User: The target is a DUF664 domain-containing protein from Actinomycetes, possibly just one domain of it, and the binder is a nanobody.

Target sequence: MPSLTTLGGTVKHLRWVEVGWFHQVLGAASGDNRRAHQRDSEFVVADHETGTSLGDDYRVACATSRTLAAGHVLDVALPHHRMGQVSLRWIYVHMIEETARHAGQLDILREQIDAAQA

Starting nanobody: EVQLVESGGGLVQPGGSLRLSCTASGMTSSDYVMGWYRQAPGNQRELAATINSKGSPSYADSVKGRFTISRDKNTVYLQMNSLKPEDTAVYYCHLRVYDDDDNYEAYWGQGTQVTVSS

Modelled complex:
């Protein structure tokens, strides 16, 4: 399925990971947990989504994350449904890992495409 | 439909103890975070204590060692010991119920006043 490994799909996924950790988990620690989170086809680019719109959505999500994070120390206690408790420090490290993992997946896809065209 | 029934709270002298309870009904999933957030006048709502469905707790630094959260089936209990005037707040039972995709619904109780005063 090409959309799972496409650049657009990867940016869309990174936005949802950003929302899930910074907006949802960190926002809940601040007591502002009124918005529903609906994770839809996060790797699948919809017909109306463009490279520009996906990039803009990602940048807006990151700006929101920076605003939310500014009110907390790195070792703040954040409730988590599977891990029990995480910290803002842990969230930053996790996002570095997510970004690096997906960059590696795109490199593998490019090598496969290059090999098929040879 | 999810409902939260809170009990406990009241007026106590510094150094005293109180126990809050909250029972959830109508949950559609066994994957959750449940506990209390609190709000003092003029402040943002903040974490007090939560516990996830695996029994893993999370505590704000300000209550760690003094508050103990526990659960029995769909009821959580917050044992609050060594209470200080700074603990005076409305304590809101809070529930987040998750599906397999980390989507969730959030619910809040009506709030229970805890007042610690000489």
């Amino acid at each position: 399925m090409p959309s799972l490994t496409t650049l657009g799909g990867t940016v869309k996924h990174l936005r949802w990971v950003e929302v899930g950790w910074f907006h949802q988990v960190l926002g809940a620690a601040s007591g502002d947990n009124r918005r529903a989170h609906q994770r839809d086809s996060e790797f699948v680019v919809a017909d109306h989504e463009t490279g520009t719109s996906l990039g803009d959505d990602y940048r807006v999500a990151c700006a929101t994350s920076r605003t939310l994070a500014a009110g907390h120390v790195l070792d703040v206690a954040l409730p988590h449904h599977r891990m029990g408790q995480v910290s803002l420090r842990w969230i930053y490290v996790h996002m570095i890992e997510e970004t690096a993992r997906h960059a590696g997946q795109l490199d593998i896809l490019r090598e496969q495409i290059d090999a098929a065209q040879a | 439909e999810v409902q939260l029934v809170e009990s406990g709270g009241g007026l106590v002298q510094p150094g005293g103890s109180l126990r809050l309870s909250c029972t959830a009904s109508g949950m559609t999933s066994s994957d959750y975070v449940m506990g209390w957030y609190r709000q003092a006048p003029g402040n943002q709502r903040e974490l007090a204590a939560t516990i996830n469905s695996k029994g893993s707790p999370s505590y704000a630094d300000s209550v760690k060692g003094r508050f103990t959260i526990s659960r029995d089936k769909n009821t959580v209990y917050l044992q609050m010991n060594s209470l200080k005037p700074e603990d005076t707040a409305v304590y809101y039972c809070h529930l987040r119920v998750y599906d397999d995709d980390d989507n969730y619904e959030a619910y809040w109780g009506q709030g229970t006043q805890v007042t610690v005063s000489s």

Where does the nanobody sit?

Model: Mainly on the target stretch from Pro79 to Gln85. Binder Asp31 and Val33 in CDR1, Asn52 in CDR2 and Tyr98 in CDR3 surround target His81, while binder Leu47, Thr50 and Ser58 lie against target Pro79. The nanobody also reaches the target helix carrying Gln24 and Ala28. Numbering runs sequentially along each chain, with no antibody scheme. These structures and outcomes are all computed, so experiments might find different effects on binding.

User: Each step mutates the parent, meaning the best design so far. What does Pro57Thr do?

Model: Predicted binding is about the same, so the starting design remains the parent. Proline at this CDR2 position only grazes target Gly84 and Gln85, and threonine does likewise, with no evident use for its hydroxyl.

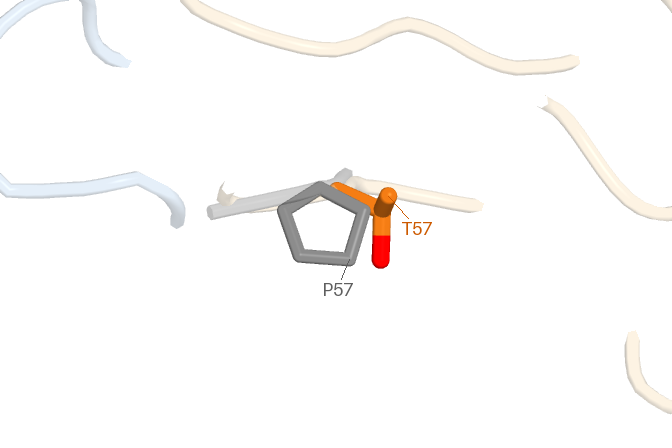
Pro57Thr, with the old side chain gray and the new one orange; target residues, blue in close-ups, are too distant to appear here. Each close-up shows one of several predicted models, with close polar atoms joined by dashes; the text follows the consensus of the predictions, so the two can differ.

User: What about Val33Ile with Asp101Asn?

Model: The pair is predicted to strengthen binding, and this design becomes the parent. In CDR1, Val33 rests on target His81, whereas the longer Ile33 also reaches Pro79 and His80, plausibly fitting these rings more fully. In CDR3, Asp101 skims target Arg39, and Asn101 extends that light touch to Arg35, His37 and Gln38. Binder Tyr37 loses its contact with target Ala28. This step alone cannot say which mutation helps.

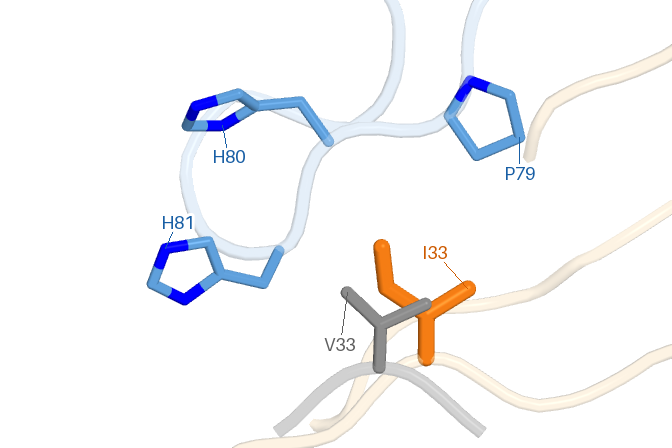
Val33Ile beside target Pro79, His80 and His81.

User: And Ile33Glu, Ser56Lys and Tyr98Trp?

Model: Computed binding goes down sharply, and the parent stays. In the parent, Ile33 covers target Pro79 to His81, Tyr98 leans on His81, and Ser56 in CDR2 brushes target Gly84. The variant cannot be placed reliably, so its contacts are unknown. A charge in place of isoleucine, or a bulkier ring beside the histidine, may spoil the fit.

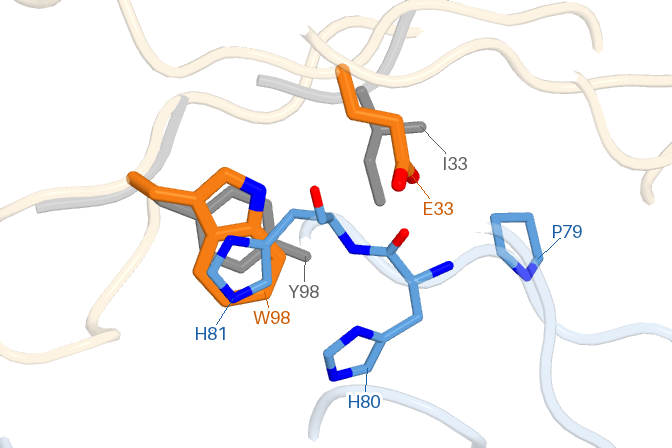
Ile33Glu and Tyr98Trp laid onto the parent's pose, with target Pro79, His80 and His81.

User: How do Ser58Ile, Arg96Tyr and Tyr98Leu fare?

Model: This variant is predicted to bind far more weakly and is dropped. It sits in a different pose. Ser58 in CDR2 contacts target Pro79 and hydrogen-bonds to Gln85, but Ile58 lies against target Arg66, Thr67 and Ala70. In CDR3, position 96 moves from target Ala28 to His23 and Thr64, and position 98 leaves His81 for a faint touch on Ala28. Removing several anchors together may undo the original arrangement.

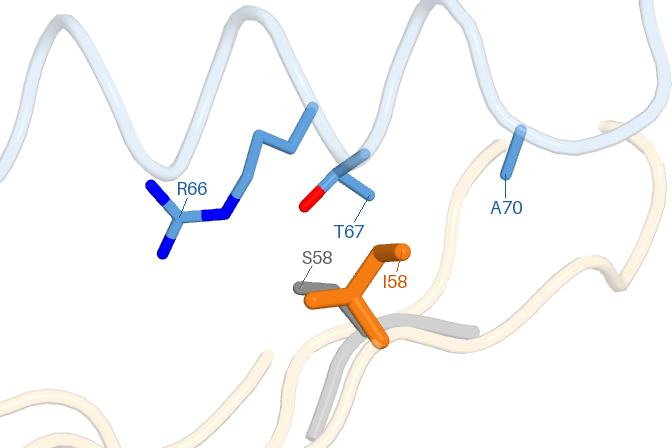
Ser58Ile with target Arg66, Thr67 and Ala70, the parent laid onto the new pose.

User: What happens with Tyr59Met, Arg96Tyr and Glu105Gln?

Model: Predicted binding is weaker, so the parent is kept. Met59 in CDR2 retains the backbone hydrogen bond to target Gln85, and Tyr96 stays on target Ala28, adding a bond to its backbone. Gln105 in CDR3 gives up a marginal contact with target Asn33. The cost may lie elsewhere, since binder Thr50 comes off target Pro79 and binder Asn52 loses its bond to the His80 backbone.

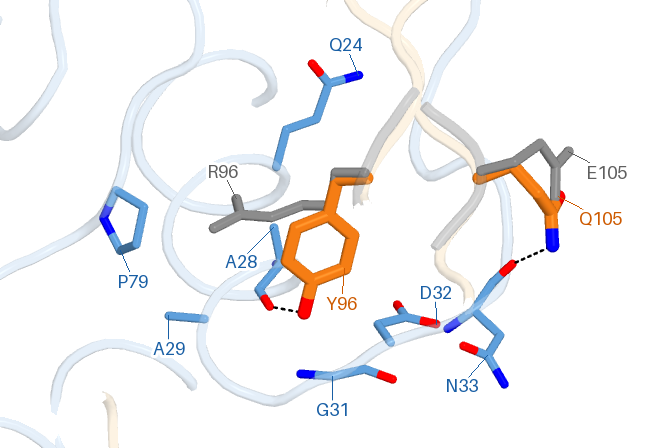
Arg96Tyr and Glu105Gln among target residues including Gln24, Ala28 and Asn33.

User: And Tyr98Phe alone?

Model: Computed binding holds roughly level, and the parent keeps its tyrosine. Either ring lies against target His81, which suggests that the hydroxyl is dispensable. A new hydrogen bond from the backbone of binder Asp100 to target Arg39 brings no clear benefit.

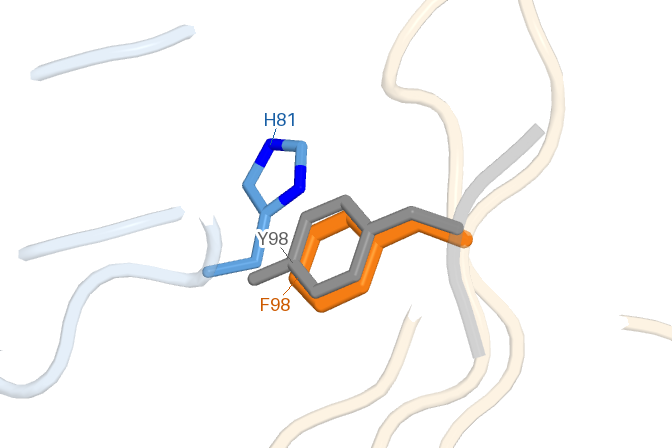
Tyr98Phe next to target His81.

User: What of Arg96Val, Asn101Asp and Glu105Asp?

Model: Together they are predicted to weaken binding, and none is kept. Arg96 rests on target Ala28, while the short Val96 scarcely reaches Gln24. Asp101 loses the asparagine's light contacts, though Asp105 trades a brush with target Asn33 for a salt bridge to Arg35. Binder Leu47 also leaves target Ala77, and binder Tyr59 loses its bond to Gln85. The new charge pair apparently cannot offset these losses.

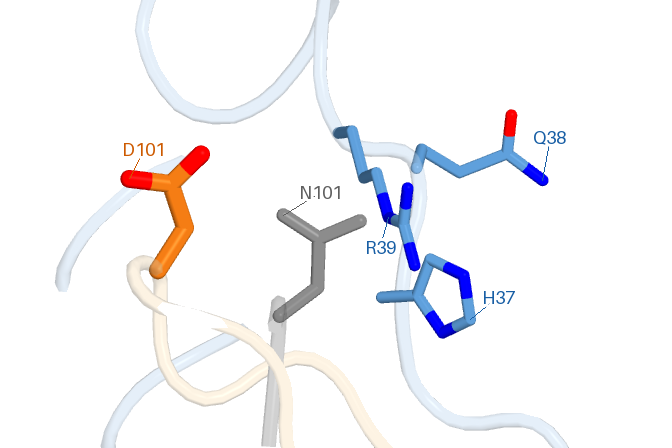
Asn101Asp near target His37, Gln38 and Arg39.

User: How about Ser30Asp, Pro57Leu and Ser58Thr?

Model: This design is predicted to bind more tightly and takes over as the parent. Thr58 keeps serine's contact with target Pro79 and hydrogen bond to Gln85, and with its extra methyl group it also meets Ala77 and Leu78. Leu57 makes a backbone hydrogen bond to target Gln85, perhaps because removing proline frees the backbone. Asp30 in CDR1, like the serine before it, has no lasting target contact.

Elsewhere, binder Ser56 settles on target Gly84, binder Asp102 bonds to His81, and binder Tyr104 meets Arg34. Some contacts go, including binder Tyr59's bond to Gln85 and Asn52's packing against His81. The CDR2 mutations look the likelier contributors, but neither is tested alone.

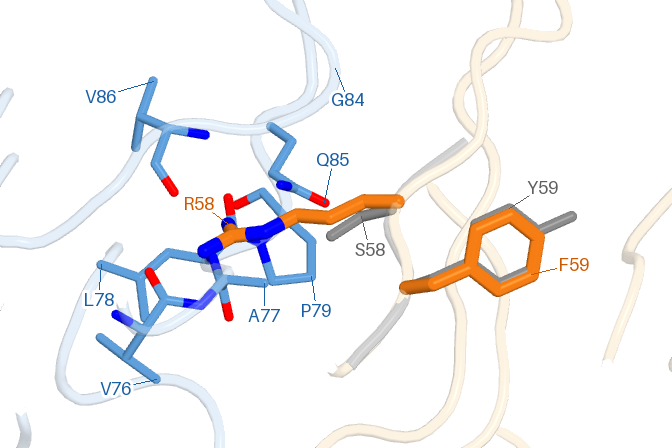
Ser58Arg and Tyr59Phe laid onto the parent's pose.

User: Before building on that design, take one step that belongs just ahead of it, made from the parent carrying only Val33Ile and Asp101Asn. What do Ser58Arg, Tyr59Phe and Tyr98Glu do?

Model: That variant is predicted to bind much worse than its parent, and no dependable pose emerges. Arginine may be too large for Ser58's place against target Pro79 and Gln85, and glutamate removes the ring that lies on target His81. Tyr59 bonds to Gln85 through its backbone, which phenylalanine could in principle preserve. None is kept, and the design with Ser30Asp, Pro57Leu and Ser58Thr goes forward.

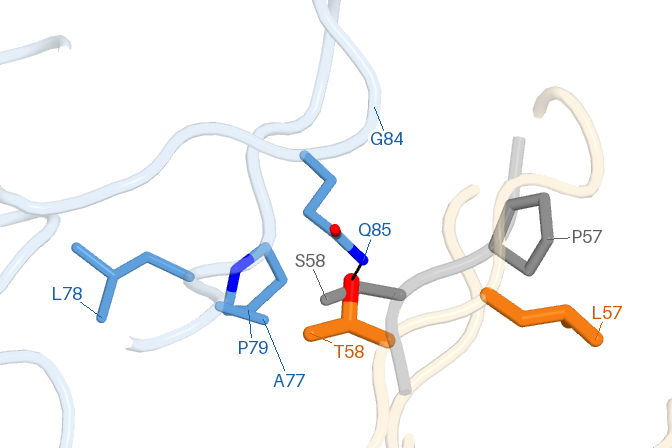
Ser58Thr and Pro57Leu with target Ala77, Leu78, Pro79, Gly84 and Gln85.

User: From that parent, what do Arg96Val, Asn101Asp and Asn103Val do?

Model: Computed binding goes down, leaving the parent in place. There, Arg96 hydrogen-bonds to the backbone of target Gln24 and touches Ala28, while Asn103 in CDR3 bonds to the backbone of target His37 and touches Ala36. Valine side chains cannot make such bonds. The pose shifts, putting Val96 on target Val25 and Val103 on target Gly20 and Trp21. Asp101 gains a salt bridge to target Arg82, but binder Asp31 and Thr58 lose their bonds to His81 and Gln85.

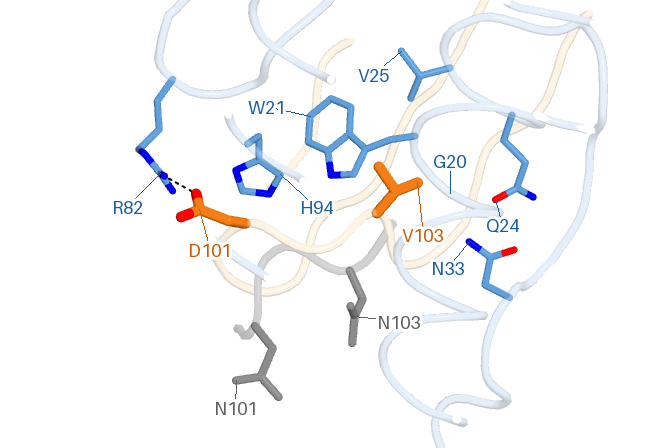
Asn103Val and Asn101Asp with target residues including Gly20, Trp21, Asn33 and Arg82, the parent laid onto the new pose.

User: What about Ile33Val by itself?

Model: The reversion is predicted to weaken binding, so Ile33 stays, its benefit now isolated. Valine still touches target Pro79, His80 and His81, so the direct contacts do not explain the difference. Binder Arg96, Asp102 and Tyr104 lose contacts with target Ala28, His81 and Arg35 respectively, hinting that the larger side chain helps seat CDR3.

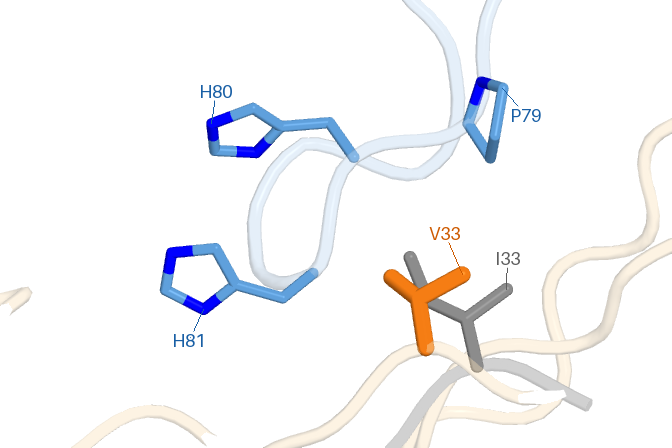
Ile33Val beside target Pro79, His80 and His81.

User: And Thr58Ala, Arg96Val and Asn103Tyr?

Model: Predicted binding is far weaker, and the variant is discarded. Ala58 still touches target Pro79 and Gln85 but lacks threonine's hydrogen bond and its reach to Ala77 and Leu78. Val96 loses hold of the target helix, and Tyr103 bonds to the backbone of target Arg39 instead of His37. Binder Ser56 and Leu57 also lose their contacts with Gly84 and Gln85, so both CDR2 and CDR3 seem to suffer.

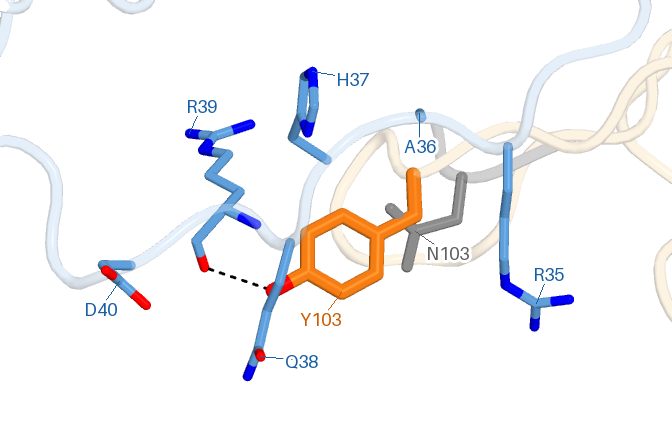
Asn103Tyr along the target stretch from Arg35 to Asp40.

User: What does Arg96Leu do alone?

Model: It is predicted to bind worse, so arginine is retained. Leucine only grazes target Gln24, without arginine's backbone bond there or its contact with Ala28. Binder Asp102 loses its bond to target His81, and binder Trp108 leaves Ala29. The position seems to need arginine's combination of length and hydrogen-bond donors.

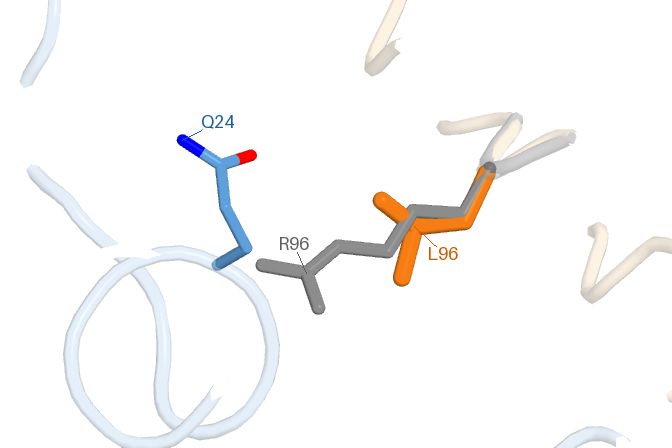
Arg96Leu with target Gln24, the parent laid onto the new pose.

User: And Glu105Met alone?

Model: Computed binding goes up, making this the parent. Glu105 lies against target Arg34 and forms a salt bridge with it, whereas Met105 hardly touches it. Its binder neighbours gain contacts, Asn103 with target His37 and Tyr104 with target Asn33. Releasing the exposed charge pair may let CDR3 settle better.

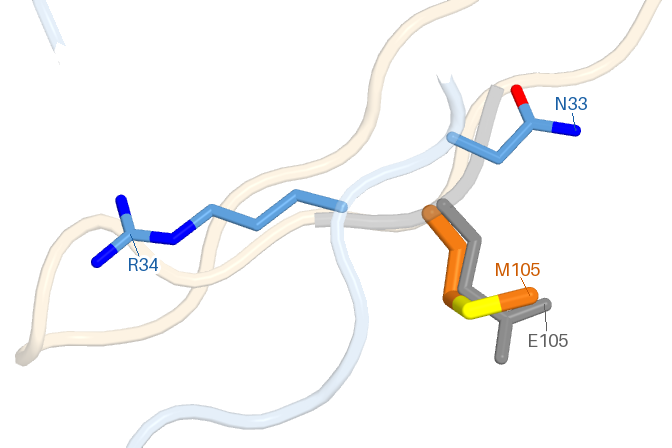
Glu105Met near target Asn33 and Arg34.

User: How do Asp31Glu, Tyr59Phe and Asn103Gly fare?

Model: They are predicted to weaken binding greatly and are not carried forward. Glu31 reaches a salt bridge with target Arg82 but loses aspartate's hydrogen bond to His81. Gly103 gives up asparagine's grip on target Ala36 and His37, and Phe59 loses a faint touch on Ala77. Binder Arg96 and Tyr104 find new contacts, but these seem not to repay further losses at target Leu78, Pro79 and His81.

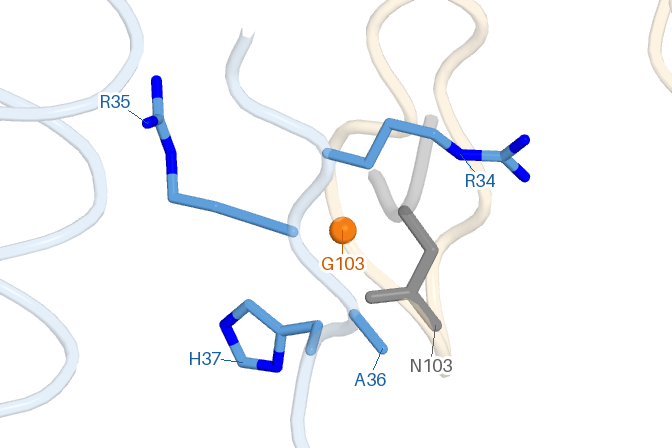
Asn103Gly with target Arg34, Arg35, Ala36 and His37.

User: What about Asn52Gln with Tyr59Gly?

Model: This design is predicted to bind much more weakly, so the parent stands. Asn52 bonds to the backbone of target His80 and His81, while the longer Gln52 bonds to His80 and Gly84. Binder Asp31 comes off His81 and binder Thr50 off Pro79. Gly59 brushes target Ala77 as tyrosine does, though it may loosen CDR2, so either mutation could be responsible.

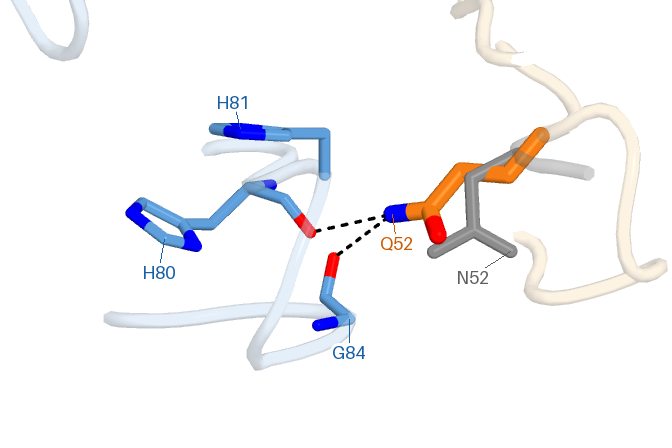
Asn52Gln with target His80, His81 and Gly84.

User: And Asn52Gly with Tyr98Asp?

Model: Computed binding goes down steeply, and the parent is unchanged. No trustworthy pose is available to show new contacts. The mutations remove Asn52's hydrogen-bonding amide and Tyr98's ring, which probably leaves target His81 poorly held.

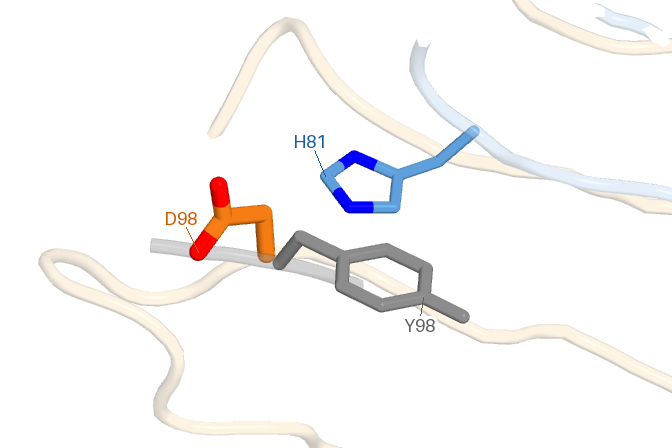
Tyr98Asp laid onto the parent's pose, with target His81.

User: Which design is best overall?

Model: The one carrying Ser30Asp, Val33Ile, Pro57Leu, Ser58Thr, Asp101Asn and Glu105Met. It is predicted to bind far better than the start, with moderate confidence in its modelled interface.

Final nanobody: EVQLVESGGGLVQPGGSLRLSCTASGMTSDDYIMGWYRQAPGNQRELAATINSKGSLTYADSVKGRFTISRDKNTVYLQMNSLKPEDTAVYYCHLRVYDDNDNYMAYWGQGTQVTVSS

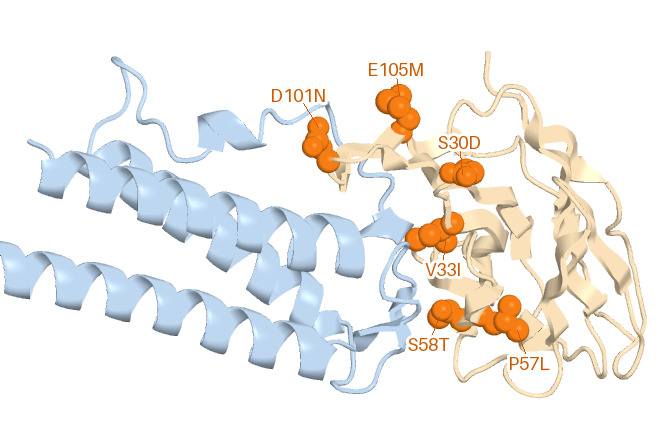
The final complex, with the target pale blue, the binder pale orange and side chains that differ from the start as orange spheres.

User: What does this target want from a binder?

Model: The predictions favor a close fit around target Pro79 to His81. On the binder, that means isoleucine over valine at 33, tyrosine or phenylalanine at 98, and short hydrogen-bonding side chains at Asp31, Asn52 and Asp102. They also favor Leu57 with Thr58 against target Gln85, although these are only tested as part of a group. In CDR3, Arg96 holds the target helix at Gln24 and Ala28, Asn103 and Tyr104 cover the target loop from Asp32 to His37, and methionine is preferred to glutamate at 105.

They argue against replacing Arg96. On less direct evidence from combined mutations, they also disfavor charges at 33 or 98, bulky side chains at 58, and swapping out Asn52 or Asn103. A new salt bridge is no guarantee of stronger predicted binding, particularly when existing packing and hydrogen bonds are lost along with it.